# Reading an antibody interface with glutaredoxin, one candidate at a time

The target was a bacterial glutaredoxin: MAKVLTYTVDYCPYCKKAKALLRDKGVDFEDIDITANEDEMREKLSGITGGRTTVPQIFINGVHVGGYTDLKALNDSGKLDEMLAQ

The starting antibody Fv, numbered sequentially along each chain, was: VH: EVQLVQSGAEVKKPGSSVKVSCKASGGSFRRNGYSWVRQAPGQGLEWMGVIVIIYGTTDYAQKFQGRVTITADESTSTAYMELSSLRSEDTAVYYCARGSQEGAPNALAYWGQGTLVTVSS VL: NFMLTQPHSVSESPGKTVTISCTRSSGSFGYAHAQWYQQRPGSAPTTVIYRNSNRPSGVPDRFSGSIDSSSNSASLTISGLKTEDEADYYCQSALESSFYAVFGGGTKLTVL

The two are predicted to dock like this:
């Protein structure tokens, strides 16, 4: 089963959309909610994504996929299903 | 501490509009959702809509779509709700409410005191 | 969209325990959490439970919330009932993909 990890904040509508997309796919994912420690966690996020401080950020099997628009594009193309099957 | 102070009571005629303000103090204004909830006399709570400030995104209850507009002014930390084409059944207490950092915008943690809007001919 | 269904009223004696139910018609409380609000007559609502089971600061621990996935319901439980608990109680939740929210119809709690 693919290991899926999300970094999100509670007030982000795109975070909600990303998680809903993953749930609709039946994906079991770990969500790291950074709302309570947002400034420090956004700095950490920059380090592990090569400069991105925005949310959501999605990782599949340790590979950085990007944000919601990136996830949606992978889903729309069918590539997301292939990634999740690994 | 977060406090929400709303504008005063209003009496309106059918067909007019009302705009209620909600001034927020304490906490971050931008990283929050501000919701509007009304309550007609003797009735339950009715969700009207929400704005998430930093994204400028809104969601409105289907019943009010086309009549309600929720806005915010970051320079004054104030959210607004405008309801148009008023009818007598719009007589209600209108509350603003704010989400918490832990509970998302729809998890209303702080409530304003309410604003009575009376619509009568 | 979805609906939240609550009983119209419940009553119980001081010192006892009451549970108020809230059934969600579609979607899941596991993903779109339940909130509970208390409203005493003449007052603005206050939050007693958010995110299914969390209490805001200042809310007594005799207030608790839970969900049951099999019935897609949320419950507010008040133990050690006091006369001051007499109020209307509303459950609330949102869509899973947005902040569009819905309140239940409310439950009048009478403490006799």

All structures here were computed, and every change in binding is a model's prediction rather than a measurement.

## The heavy chain loops and the surface around Y11

The first candidate carried H:R31H in CDR-H1 (H: and L: mark the antibody's heavy and light chains, and target residues have no prefix). H:R31 lay against Y11 and E38 and formed salt bridges with E38 and D39, although it also sat near the positive R42. Next to the starting design, this variant was predicted to bind far worse. The model could not place it reliably, but a shorter, mostly neutral histidine probably could not replace arginine at this acidic patch. The starting design remained the template, the best design so far and the base for the next candidate.

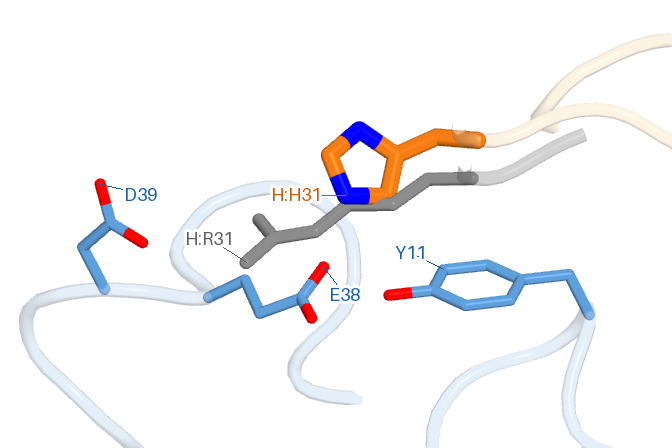
H:R31H beside Y11, E38 and D39, with the old side chain in gray, the new one in orange and target residues in blue. Throughout, dashed lines are the polar contacts of just the one model drawn; the text counts only contacts that most of the models share.

The second candidate combined H:A104H in CDR-H3 with L:F99L in CDR-L3. H:A104 only grazed D10, while L:F99 nestled against Y11, C12, P13 and K16. Following these mutations, the antibody was expected to bind much less tightly, and the template stayed. No dependable complex emerged. Losing the aromatic ring, crowding D10 with histidine, or both could have been responsible.

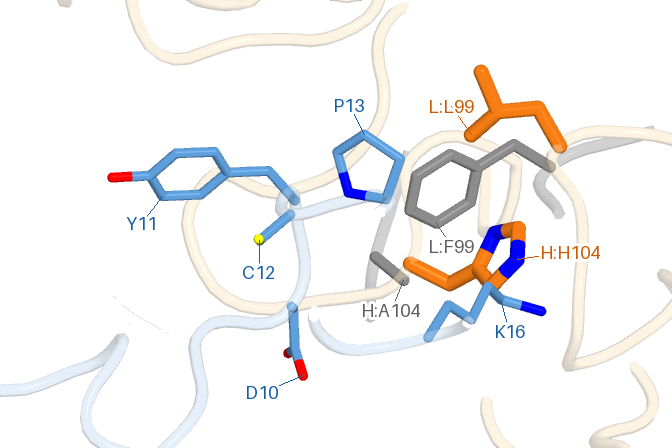
L:F99L and H:A104H near D10, Y11, C12, P13 and K16, with the variant laid onto the earlier design's pose.

Next came H:Q101R and H:A104G, both in CDR-H3, where the old residues brushed T35 and D10, respectively. With this pair, the modelled interaction was reinforced, and the candidate became the template. H:R101 formed a salt bridge with E38 and a hydrogen bond to the backbone of T35, while the backbone of H:G104 hydrogen-bonded to D10. H:R31 also no longer sat close to R42. Arginine plausibly suited the acidic surroundings, and glycine may have let the loop approach D10, though neither was tested alone.

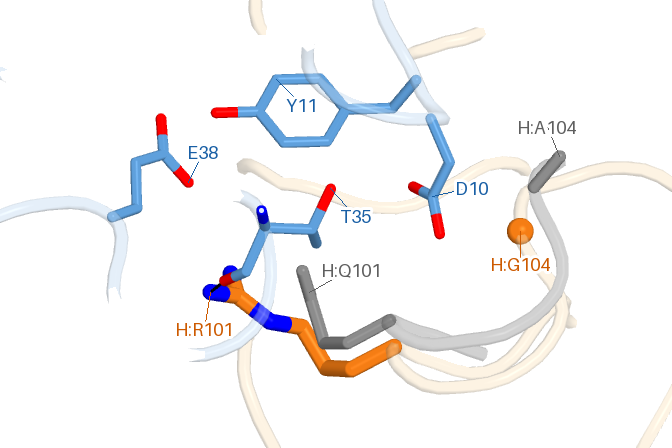
H:Q101R and H:A104G with target residues D10, Y11, T35 and E38.

## CDR-H2 at P13, CDR-H3 at D10

H:Y55H changed a CDR-H2 tyrosine that rested across Y11, C12 and P13. Compared with the template, the variant was predicted to bind far worse and was set aside. Its position on the target was uncertain, but a smaller, more polar ring would likely cover this patch less well.

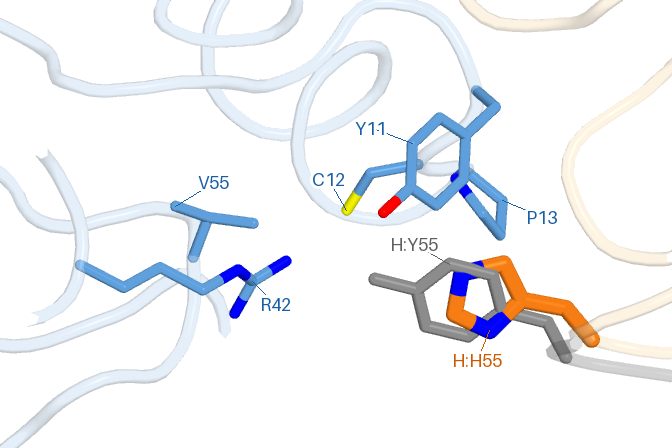
H:Y55H with target residues Y11, C12, P13, R42 and V55.

The fifth candidate paired H:T57Q with H:G103Q. H:T57 leaned on P13, and H:G103 made only glancing contact with D10. After these mutations, the antibody was expected to bind more tightly, so both were carried forward. H:Q57 still met P13, while H:Q103 had no lasting target contact. H:R101 traded its E38 salt bridge for one with D10 and rested against T35 without the hydrogen bond. H:P105 left Y11, and H:R31 was again near R42. These mixed shifts did not clearly explain the gain.

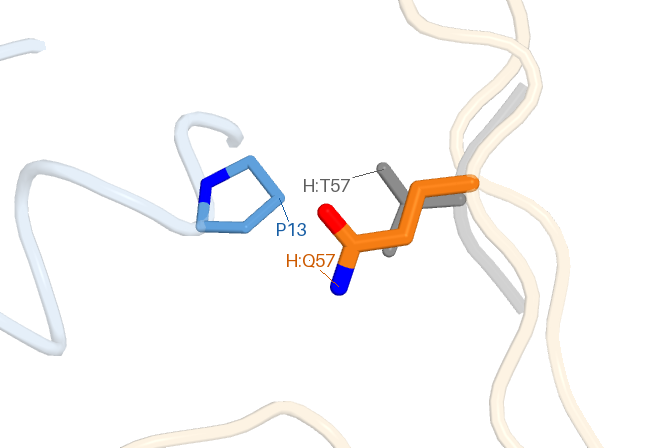
H:T57Q beside the target's P13.

H:Y55F and H:P105Y came next, replacing the tyrosine over Y11, C12 and P13 and a CDR-H3 proline that now lay against D10. Owing to these mutations, the computed interaction was severely undermined, and neither was kept. The model settled on no clear binding arrangement. The missing hydroxyl may have mattered, as may exchanging a compact, loop-stiffening proline for a bulky ring.

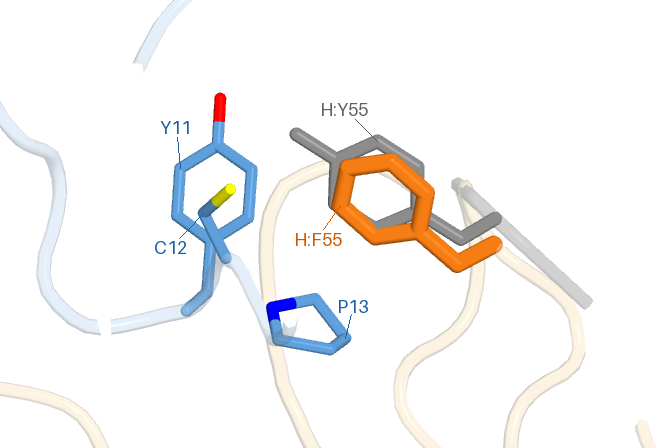
H:Y55F beside target residues Y11, C12 and P13.

The seventh candidate carried H:R101Y and H:P105H. The arginine had paired with D10 and touched T35, and the proline also contacted D10. Next to the template, this variant was predicted to bind worse and was dropped. H:Y101 lay against T35 and A36, and H:H105 hydrogen-bonded to D10 while touching D10 and Y11. H:V52 shifted from Y11 to P13. The new contacts may not have made up for the lost charge pair or the proline's rigidity.

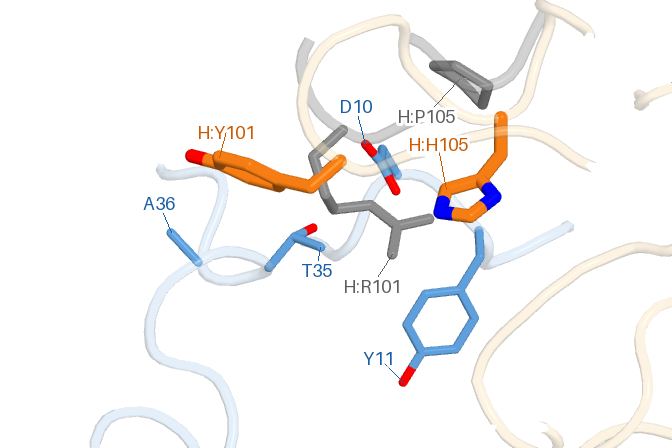
H:R101Y and H:P105H with target residues D10, Y11, T35 and A36.

## The aromatic contacts and their charged neighbors

H:R31L was then combined with L:F99D. H:R31 had bridged to E38 and D39 and touched Y11, while L:F99 covered Y11, C12, P13 and K16. Following these mutations, binding was expected to be much weaker, and the template was unchanged. There was no trustworthy structure to inspect. Leucine cannot form salt bridges, however, and aspartate would bring a charge to a largely nonpolar patch near the acidic D10, so either could have hurt.

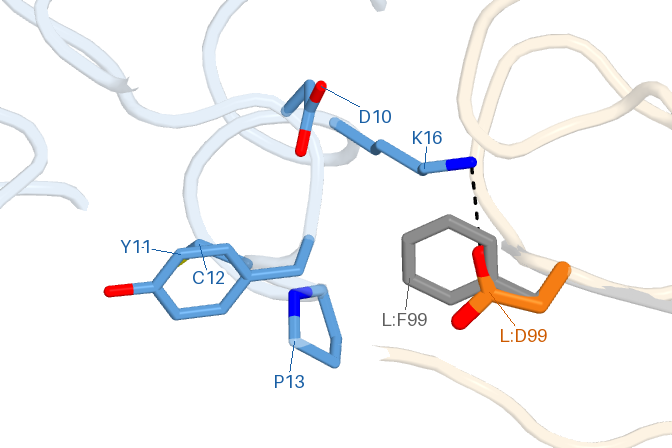
L:F99D among target residues D10, Y11, C12, P13 and K16.

The ninth candidate joined H:Y55F to L:Y31W in CDR-L1. The heavy chain tyrosine contacted Y11, C12 and P13, and the light chain tyrosine lay along R23. With these substitutions, the predicted interaction was undermined, and the template stood. Both new rings kept the same partners, so the contacts did not explain the loss. A tyrosine hydroxyl or the exact ring shape may have mattered at either site.

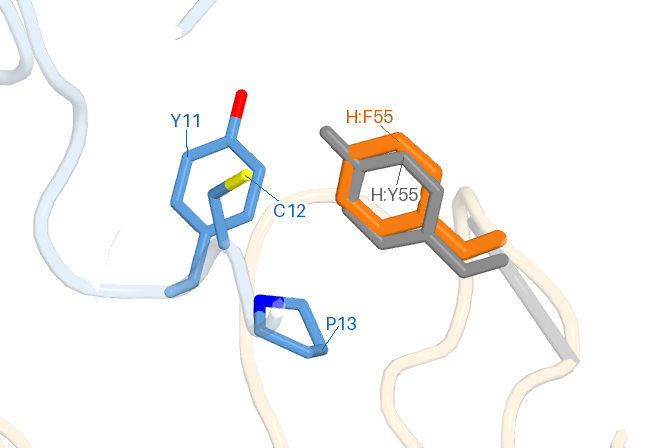
H:Y55F with the target's Y11, C12 and P13.

H:P105H and L:Y31Q altered the proline beside D10 and the tyrosine against R23. Relative to the template, the variant was predicted to bind far worse and was not retained. H:H105 hydrogen-bonded to D10 through both backbone and side chain and touched Y11, while L:Q31 hydrogen-bonded to R23. Elsewhere, H:R101 lost its hold on D10 and T35, and L:L95 lost its backbone hydrogen bond to K16. The new local bonds apparently came at the expense of the wider fit.

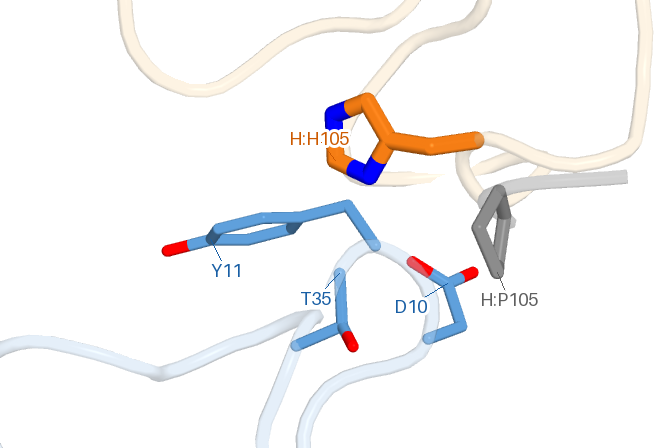
H:P105H near D10, Y11 and T35, with the old binder laid onto the new pose.

The eleventh candidate carried H:R31T and L:F99Y, changing the arginine at E38 and D39 and the phenylalanine over Y11, C12, P13 and K16. After these mutations, the antibody was expected to bind much less tightly, and both were discarded. The model could not position it with confidence. Threonine lacks arginine's reach and charge, and an added hydroxyl may not have fitted at L:99. Because H:R31H alone had been so costly, this result said little about L:F99Y itself.

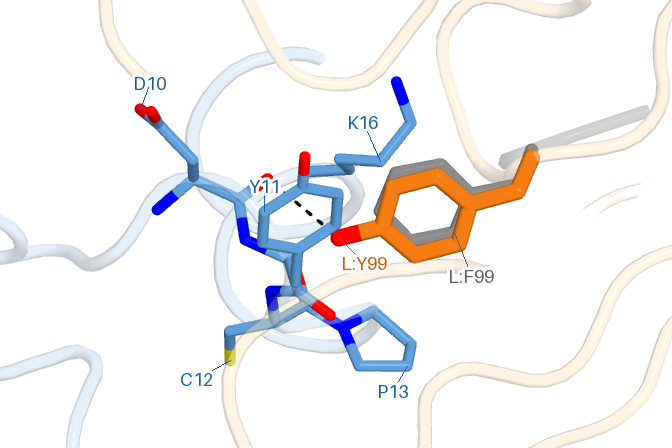
L:F99Y among target residues D10, Y11, C12, P13 and K16.

## The light chain at K16 and R23, and the heavy chain alongside

L:A94E changed a CDR-L3 alanine that had no persistent contact with the target. Due to this mutation, the modelled interaction was undermined, so the template kept its alanine. L:E94 only skimmed K16, and H:N106 lost its hydrogen bond to that lysine. In this setting, the glutamate seemed to disturb an existing bond without forming a good salt bridge in return.

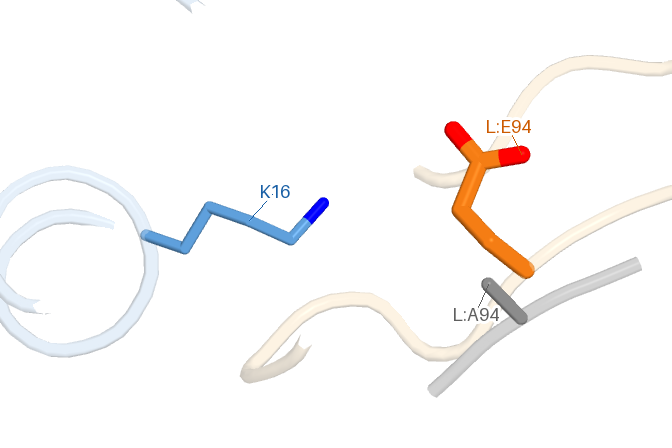
L:A94E beside the target's K16.

H:P105K and L:Y31E replaced the proline against D10 and the tyrosine against R23. Next to the template, this variant was predicted to bind far worse and was left behind. It yielded no reliable binding geometry. Each new charge was opposite to that of the old residue's partner, which suggests that charge matching could not replace the proline's shape, the tyrosine's broad surface, or both.

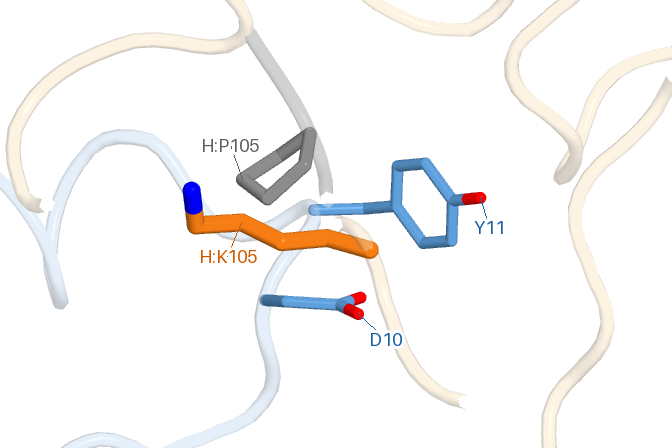
H:P105K with target residues D10 and Y11.

The fourteenth candidate combined H:Y55A with H:R101S. The tyrosine spanned Y11, C12 and P13, and the arginine engaged D10 and T35. Following these mutations, much looser binding was expected, and the template remained. H:A55 reached only P13, and H:S101 hardly met D10. Although H:P105 gained contact with Y11, H:R31 lost its packing against Y11 and E38 and its salt bridge with D39. Shortening these large side chains probably loosened neighboring contacts too.

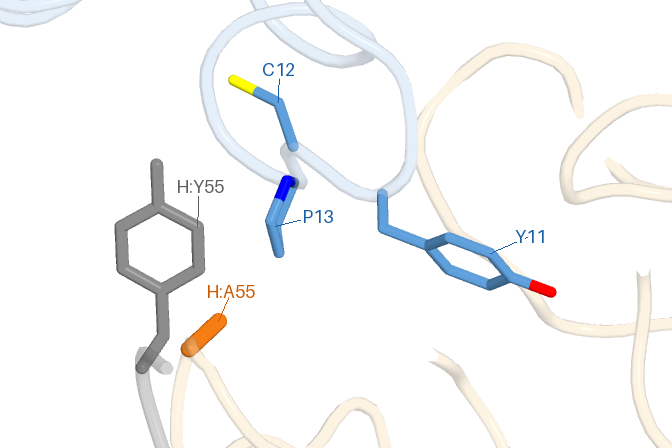
H:Y55A beside target residues Y11, C12 and P13.

## Around P13, K16 and K17

H:Q103G and L:A94E were then applied together, at positions where neither template residue held a steady contact with the target. With this pair, the predicted interaction was reinforced, and the candidate became the template. L:E94 now formed a salt bridge with K16, though H:N106 again lost its bond there. H:G103 grazed D10, and H:G104 regained its backbone hydrogen bond to D10 as H:P105 lost contact with that residue. H:R101 switched from D10 back to E38 and the T35 backbone. Since L:A94E alone had been unfavorable, its effect appeared to depend on H:103, where a flexible glycine may have let the loops settle differently.

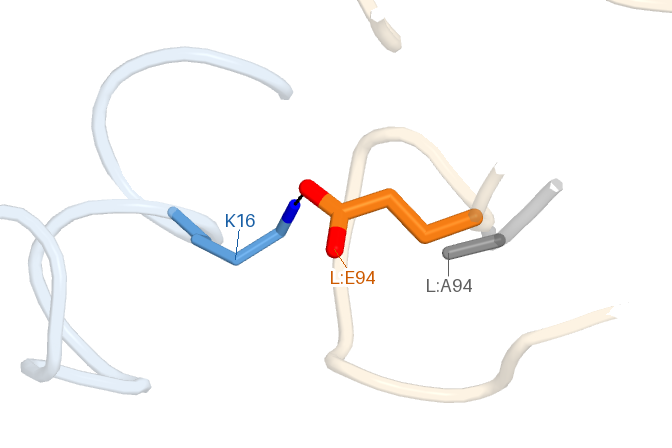
L:A94E with target residue K16.

H:Q57Y replaced the CDR-H2 glutamine resting on P13. Compared with the template, the variant was predicted to bind better, and the mutation was kept. H:Y57 still lay against P13, L:S97 gained a backbone hydrogen bond to K17, and H:R101 lost its packing against T35 while keeping the hydrogen bond. Aromatic rings often stack well on proline, which may explain the advantage over glutamine.

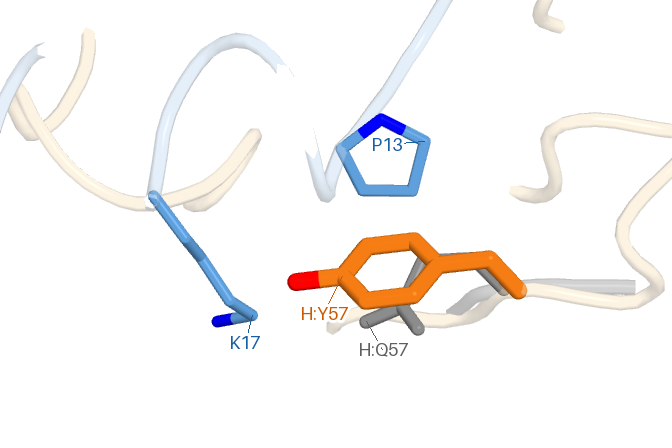
H:Q57Y with target residues P13 and K17.

## The interface as a whole

That last candidate was the best of the series and was predicted to bind far better than the start, with a confidently modelled interface. It differed from the starting design by H:T57Y, H:Q101R, H:A104G and L:A94E.

Its sequence was: VH: EVQLVQSGAEVKKPGSSVKVSCKASGGSFRRNGYSWVRQAPGQGLEWMGVIVIIYGYTDYAQKFQGRVTITADESTSTAYMELSSLRSEDTAVYYCARGSREGGPNALAYWGQGTLVTVSS VL: NFMLTQPHSVSESPGKTVTISCTRSSGSFGYAHAQWYQQRPGSAPTTVIYRNSNRPSGVPDRFSGSIDSSSNSASLTISGLKTEDEADYYCQSELESSFYAVFGGGTKLTVL

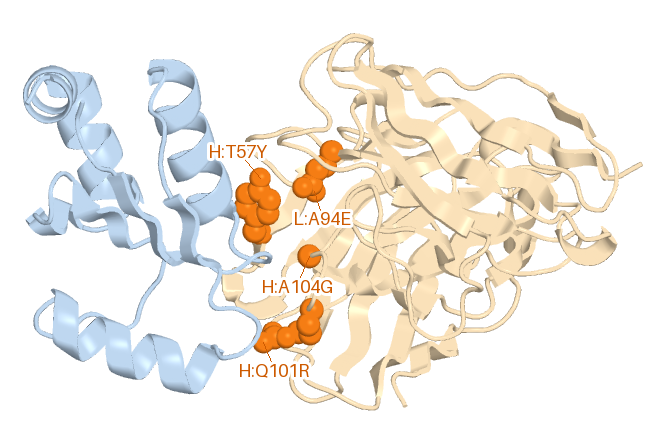
The whole final complex, with the target in pale blue, the binder in pale orange and side chains that differ from the start as orange spheres.

The predictions favored aromatic cover for the target's Y11 to Y14 stretch: tyrosine at H:55, phenylalanine at L:99 and tyrosine at H:57 over P13, with H:V52, H:I54 and H:P105 adding nonpolar contact to Y11. Around that core, they favored long, complementary charges, with arginines at H:31 and H:101 facing the acidic E38 and D39 patch. Glutamate at L:94 suited K16, but only alongside glycine at H:103. Glycine at H:104 offered its backbone to D10, the CDR-L3 backbone bonded to K16 and K17, and tyrosine at L:31 lay against R23.

The clearest things to avoid were histidine at H:31 or H:55, each very costly by itself in the predictions. Every candidate that replaced H:P105, L:Y31 or L:F99 also fared worse, although those mutations always came in pairs and could not be blamed individually. Overall, the predictions favored keeping those rings and both arginines over trading them for a new local hydrogen bond or an apparent charge match.